Editing a nanobody against a winged helix-turn-helix transcriptional regulator

Target sequence: MNTDVFAAVANPTRREILEAVRDEPRSVTELTALFDLSRPAVSEHLRILRLAGLVREEPQGQRRIYHLEPAPLAELGEWLHPFERYWRDRLGDLARTLDDITEPDTEAQPDTATEHETRPRNGDQR

Starting nanobody: EVQLVESGGGLVQAGGSLRLSCVASGIPLMFYANAWYRQPPGNERDWVATIIGSQTEYADSVKGRFTVSRDNAKNTLYLQMNSLEPEDTATYYCWDDSGNIWGQGTLVTVSS

This is the structural model for those sequences.
């Protein structure tokens, strides 16, 4: 398990930086403006992300442009995979509950407020 | 009460070595990024080294001379400084990512 990726995304500001860089490549100046952070603070966040392999820098004259590198995020997905059964089990529980509702009237008709299958959760099967 | 306490600074002659320590309390360092910074007399705080997991990076001015490391059992960040130069004279600060926490600093003076 590469703990670098987990430590890198544990910080909420760094998750927002990753989202901003996902939408388009960004300079340090752009990120300081977007997040109202000092330039040294942004530089440290970007260093942490780069060390974890989540961004790469491209020199552009006197500027550094940061690009998303999404491949290391696969480690988060791999870690999450064994836990998907809890979400999948809840969908299965909902299906069983719906079957109970449509069967002949009995006292066993639980009304579960579990999440419905109409909204995809993180865990895309592709 | 998250606290970082640096120690190990002092007066050393050029070419000498020092090891700085930063003991953390209230947080386990191993789950976060950590760094060393330094503030030379009359100047701004400069980045020295960062550690996250097994990855490290150093400022160009200290590469090959300084080594950052952690001891998870002691919850301590280290900076081993070798081949010290007068330009390394500064107050050295440790930093922890989890709460953007700084230590009080430890002074290193390198005499020629």
């Amino acid at each position: 398990m590469n703990t670098d990726v987990f430590a890198a995304v544990a910080n909420p500001t760094r998750r927002e930086i990753l989202e901003a860089v996902r939408d388009e490549p960004r300079s340090v100046t752009e990120l300081t403006a977007l997040f109202d952070l000092s330039r040294p603070a942004v530089s440290e966040h970007l260093r942490i992300l780069r060390l974890a392999g989540l961004v790469r820098e491209e020199p552009q004259g006197q500027r550094r442009i940061y690009h998303l590198e999404p491949a290391p995020l696969a480690e988060l997905g791999e870690w999450l995979h064994p836990f998907e059964r809890y979400w999948r089990d809840r969908l299965g529980d909902l299906a069983r509950t719906l079957d109970d509702i449509t069967e002949p009237d009995t006292e066993a008709q639980p009304d579960t407020a579990t999440e419905h299958e109409t909204r995809p959760r993180n865990g895309d099967q592709r | 009460e998250v606290q970082l306490v640096e120690s190990g600074g002092g007066l050393v002659q050029a070419g000498g070595s020092l090891r700085l320590s930063c003991v953390a309390s209230g947080i386990p360092l191993m789950f976060y990024a950590n760094a060393w910074y330094r503030q030379p007399p009359g100047n701004e705080r400069d980045w020295v080294a960062t550690i996250i997991g097994s990855q490290t990076e150093y400022a160009d001015s200290v590469k090959g001379r300084f080594t950052v490391s952690r001891d998870n059992a002691k919850n301590t960040l280290y900076l081993q400084m070798n081949s010290l130069e007068p330009e390394d004279t500064a107050t050295y600060y440790c930093w922890d990512d989890s709460g953007n926490i700084w230590g009080q600093g430890t002074l290193v003076t390198v005499s020629s």

The site is helical, with residues numbered sequentially along each chain rather than by an antibody scheme. The target presents a hydrophobic patch around A7, I48 and L51, along with acidic D4 and E44 and basic R14, R47 and R50. The binder meets it with CDR2, CDR3, A33 of CDR1, and framework residues Y37 and W47. Nothing here has been assayed, and all structures and effects on binding are a model's predictions. Each trial edits the incumbent, the best design so far.

Trial 1 combines T50V and D97N. T50 in CDR2 hydrogen-bonds to target E44 and lies against R47 and L51, while D97 in CDR3 hydrogen-bonds to target N11 and forms a salt bridge with R14. Predicted affinity is far lower than the incumbent's, and the variant cannot be placed reliably. Valine lacks the hydroxyl and asparagine the charge, so either loss could be responsible.

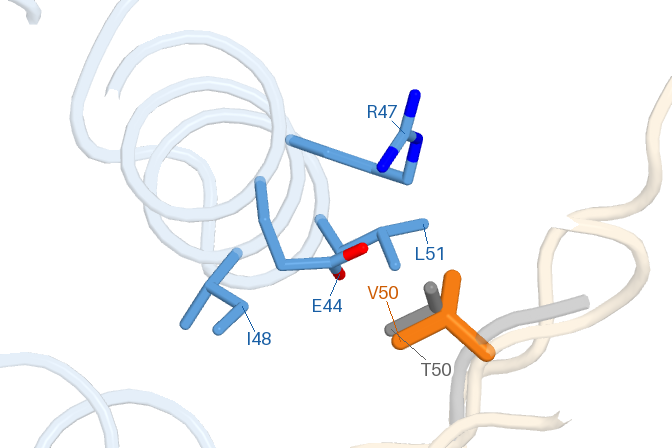
T50V, laid onto the earlier design's pose, with target E44, R47, I48 and L51; close-ups show old side chains gray, new ones orange and target residues blue. These views use one predicted model apiece and draw its polar contacts as dashes; the description keeps to bonds found in a majority of the models.

Trial 2 makes Y32V and I52R. Y32 in CDR1 grazes target A7, and I52 in CDR2 nestles among target D4, A7, A8 and L51. The variant is modelled to engage much less strongly, with no dependable binding mode. A long, charged arginine may suit that mostly nonpolar spot poorly, though the edits are not separated.

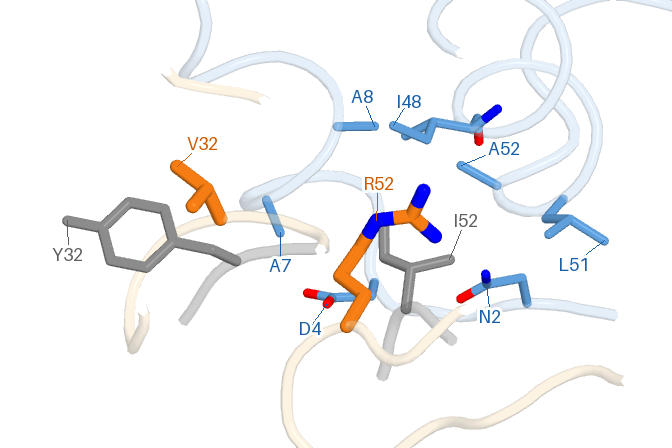
I52R and Y32V, with target residues including D4, A7, A8 and L51.

Trial 3 pairs I52F, at the same spot, with E57A. E57 in CDR2 forms a salt bridge with target R50 and rests on R47 and L51. Swapped into the incumbent, the pair impairs predicted binding. Phenylalanine adds contacts with target I48 and A52, but alanine only brushes the arginines, and the hydrogen bonds from binder G53 to D4 and D97 to N11 disappear. Lost polar interactions may outweigh the extra packing.

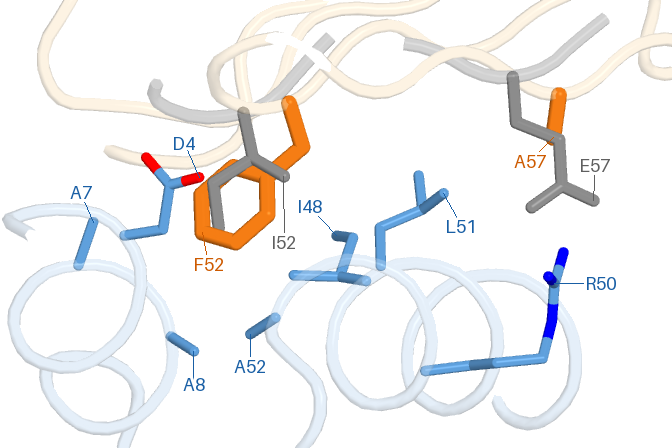
I52F and E57A, with target residues including D4, I48, R50 and L51.

Trial 4 is Q55L, at a CDR2 glutamine that leans on target L51. Computed affinity is lower than the incumbent's. Leucine keeps that contact and also reaches target D4, perhaps unfavorably, since it offers the carboxylate no hydrogen bond.

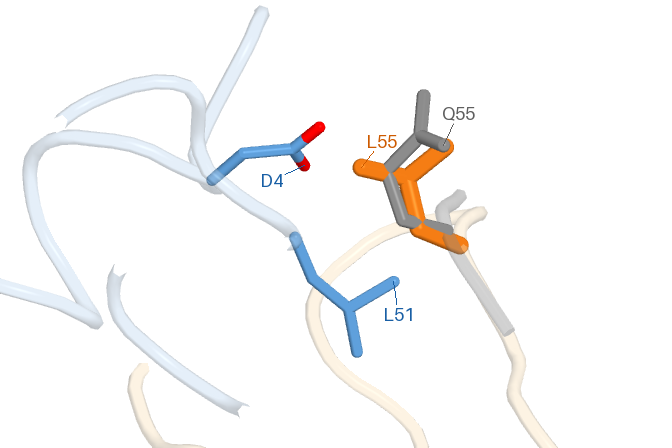
Q55L, with target D4 and L51.

Trial 5 brings T50L and G53N. T50 supplies a hydrogen bond to target E44, and the backbone of G53 in CDR2 supplies one to target D4. The variant is predicted to engage far more weakly, and its placement is uncertain. Losing the hydroxyl or crowding the glycine's position could each explain this.

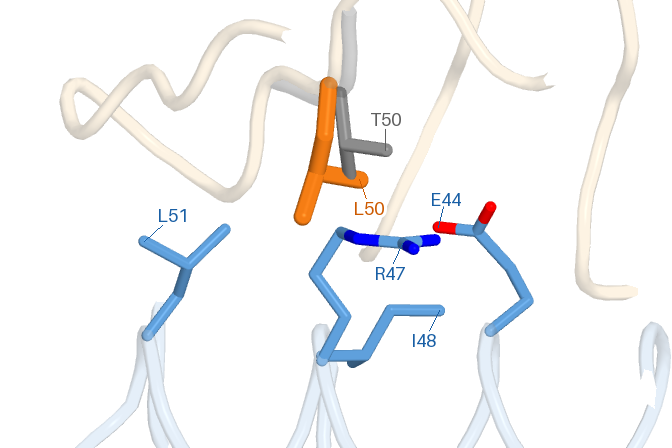
T50L, laid onto the earlier design's pose, with target E44, R47, I48 and L51.

Trial 6 makes S54G and W95T. The backbone of S54 in CDR2 hydrogen-bonds to target D4, and W95 in CDR3 covers target E44 and I48. These changes severely impair modelled binding, leaving no trustworthy complex. Glycine could retain a backbone bond, whereas threonine cannot fill an indole's space, so I suspect W95T without being able to isolate it.

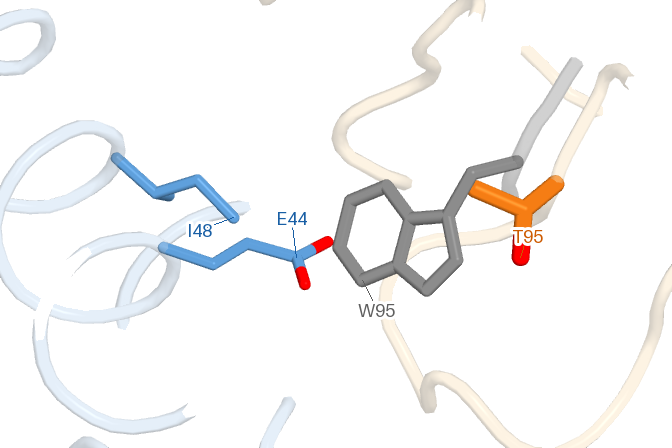
W95T, with target E44 and I48.

Trial 7 is I52W, replacing the isoleucine among target D4, A7, A8 and L51. Expected affinity falls far below the incumbent's, and no convincing pose emerges. Tryptophan is probably too large for this space.

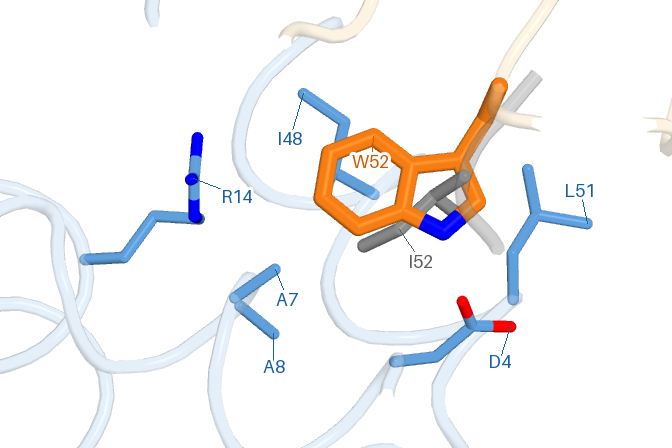
I52W, with target residues including D4, A7, A8 and L51.

Trial 8 makes I52L at that same isoleucine. The variant is predicted to engage more strongly and becomes the incumbent. Leucine keeps target D4 and L51 and trades A7 and A8 for A52. Elsewhere, binder T50 loses its contact with R47, E57 its contact with L51, and D97 its bond to N11. The contacts alone do not explain the gain, but moving the branch point outward may give a better fit at the same volume.

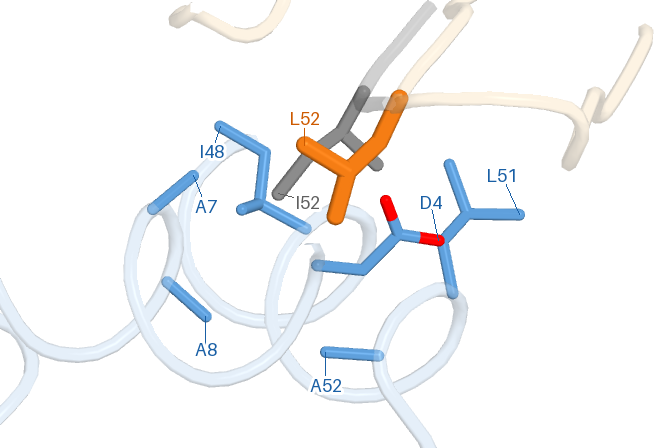
I52L, with target residues including D4, L51 and A52.

Trial 9 is G53V, at a glycine that now only skims target D4. The edit impairs computed binding. Valine makes a backbone hydrogen bond to D4, but the interface shifts: binder A35 and Y37 gain packing with E44, and L52 swaps target A52 for I48, while T50 leaves L51 and E57 leaves R47. The added side chain may push the loop out of its preferred seat.

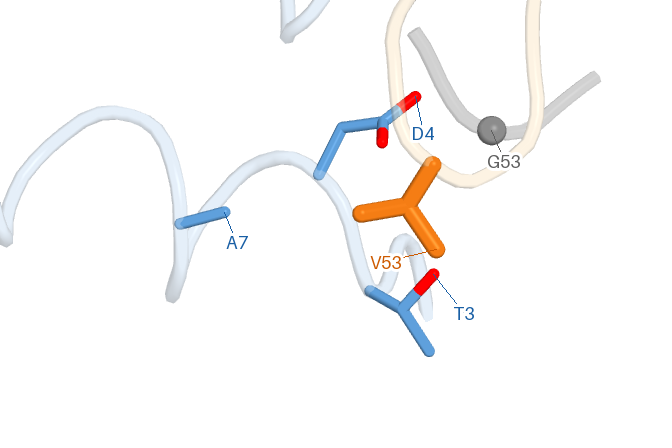
G53V, with target T3, D4 and A7.

Trial 10 combines F31Y and E57D. F31 in CDR1 grazes target A7, while E57 contacts target R47 and pairs with R50. Predicted affinity is higher, and both edits join the incumbent. Tyrosine remains peripheral, and aspartate keeps the salt bridge while resting on L51 instead of R47. The shorter acid may hold the bridge with less flexibility to lose, though neither edit is tested alone.

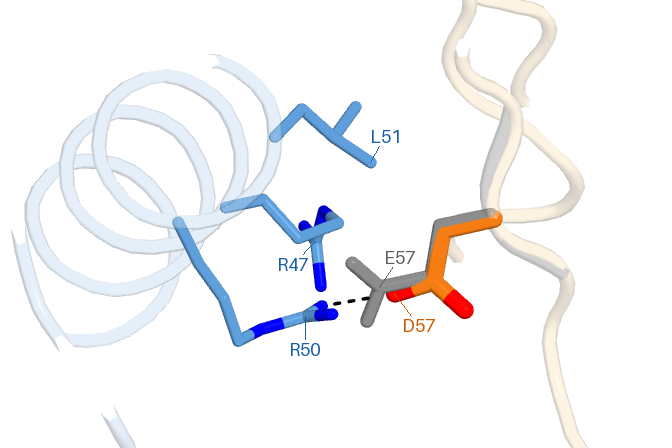
E57D, with target R47, R50 and L51.

Trial 11 makes Y32F and Q55N. Y32 lightly touches target A7, and Q55 lies against target L51. The variant is modelled to engage more strongly, so both edits are carried forward. F32 just brushes target A7 and A10. N55 keeps the L51 contact and adds hydrogen bonds to D4 and the L51 backbone. The short amide is the likelier contributor, supplying what leucine could not, but its effect is not isolated.

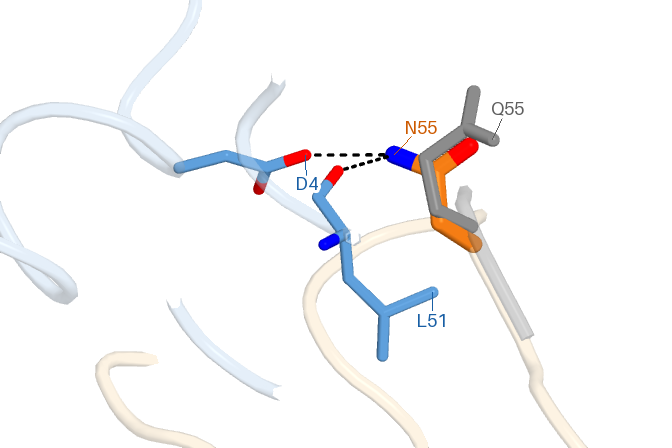
Q55N, with target D4 and L51.

Trial 12 pairs T50I with D97N. T50 bonds to target E44 and contacts R47 and L51, while D97 pairs with target R14 and now rests on I48. Together the edits sharply impair predicted binding, and the complex is poorly defined. As in trial 1, a hydroxyl and a charge go together, so their costs cannot be separated.

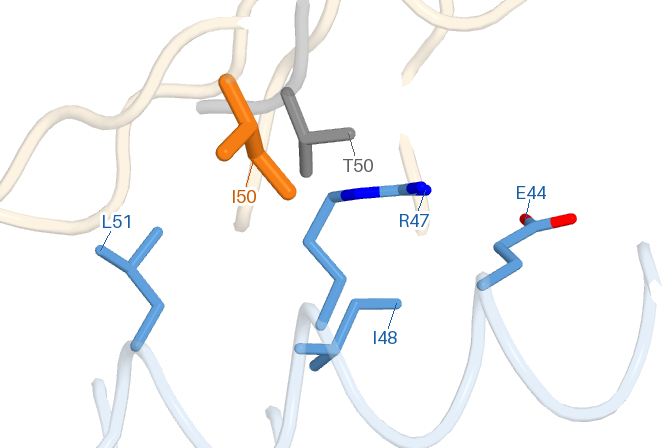
T50I, with target E44, R47, I48 and L51.

Trial 13 makes L52I and D57Q. L52 sits against target D4, L51 and A52, and D57 pairs with target R50 beside L51. Computed affinity is much lower, with no reliable pose. Isoleucine was accommodated in the starting design, which casts suspicion on losing the charge opposite R50, though both edits may contribute.

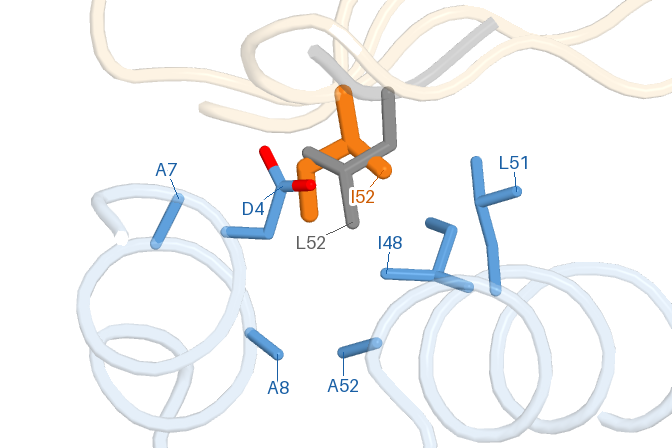
L52I, with target residues including D4, L51 and A52.

Trial 14 is A35H, at a CDR1 alanine that scarcely reaches target E44. The variant is expected to engage far less strongly. Histidine presses against E44 and I48, while binder T50 loses its bond to E44, W95 loses I48, and D97 ends up near the like-charged E44. The ring appears to displace better interactions than it makes.

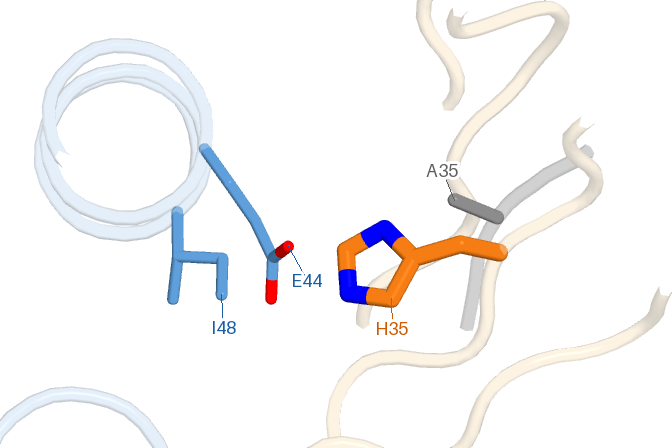
A35H, with target E44 and I48.

Trial 15 combines G53F and N100M. G53 skims target D4, and N100 in CDR3 has no lasting target contact. The pair greatly impairs modelled binding. Methionine also makes no stable contact, while phenylalanine spreads over target T3, D4 and A7, and binder T50 shifts its packing from L51 to E44. Bulk at 53 is the probable cause, consistent with G53V.

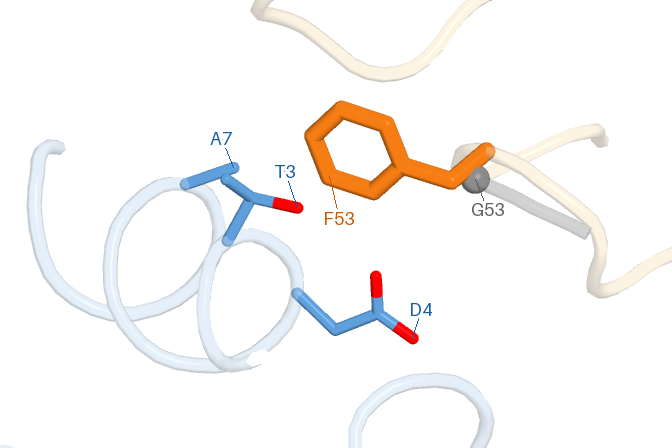
G53F, with target T3, D4 and A7.

Trial 16 is D97S, replacing the aspartate that pairs with target R14 and rests on I48. Predicted affinity is far lower, and the binder has no credible placement. This single edit shows that the prediction depends on D97, most plausibly through its charge, which would also fit both variants containing D97N.

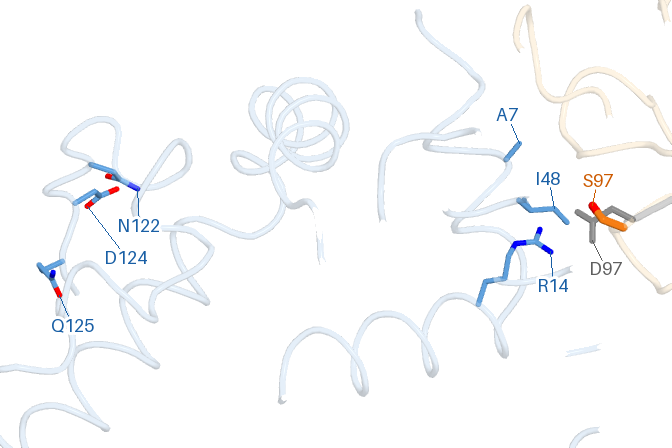
D97S, with target residues including R14 and I48.

The best design comes from trial 11 and carries F31Y, Y32F, I52L, Q55N and E57D. It is predicted to bind far better than the start, with a confidently modelled interface.

Final nanobody: EVQLVESGGGLVQAGGSLRLSCVASGIPLMYFANAWYRQPPGNERDWVATILGSNTDYADSVKGRFTVSRDNAKNTLYLQMNSLEPEDTATYYCWDDSGNIWGQGTLVTVSS

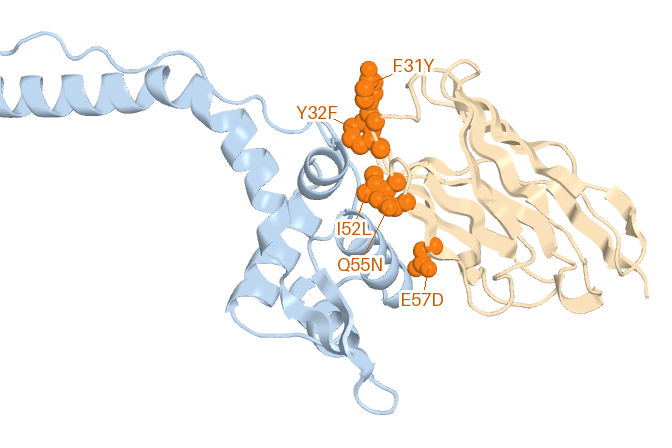
The final complex, with the target pale blue, the binder pale orange and side chains that differ from the start as orange spheres.

For this target, the predictions favor a compact nonpolar center held by well-placed polar groups. Binder A33 and W95 cover target I48, W47 lies against target R47, and position 52 prefers leucine against L51 and A52. Aspartates at binder 97 and 57 meet target R14 and R50, with the firmer evidence at 97. Binder Y37 and T50 donate hydrogen bonds to E44, although T50 is never changed alone, and a short amide at 55 links D4 to the L51 backbone. The aromatics at 31 and 32 stay at the rim.

The predictions argue against enlarging binder A35 or G53, putting a large or charged side chain at 52, using leucine at 55, or neutralizing the acids. Variants that lose the T50 hydroxyl or the W95 ring also fare poorly. Added contact with this surface seems to help little when it disturbs the interactions already in place.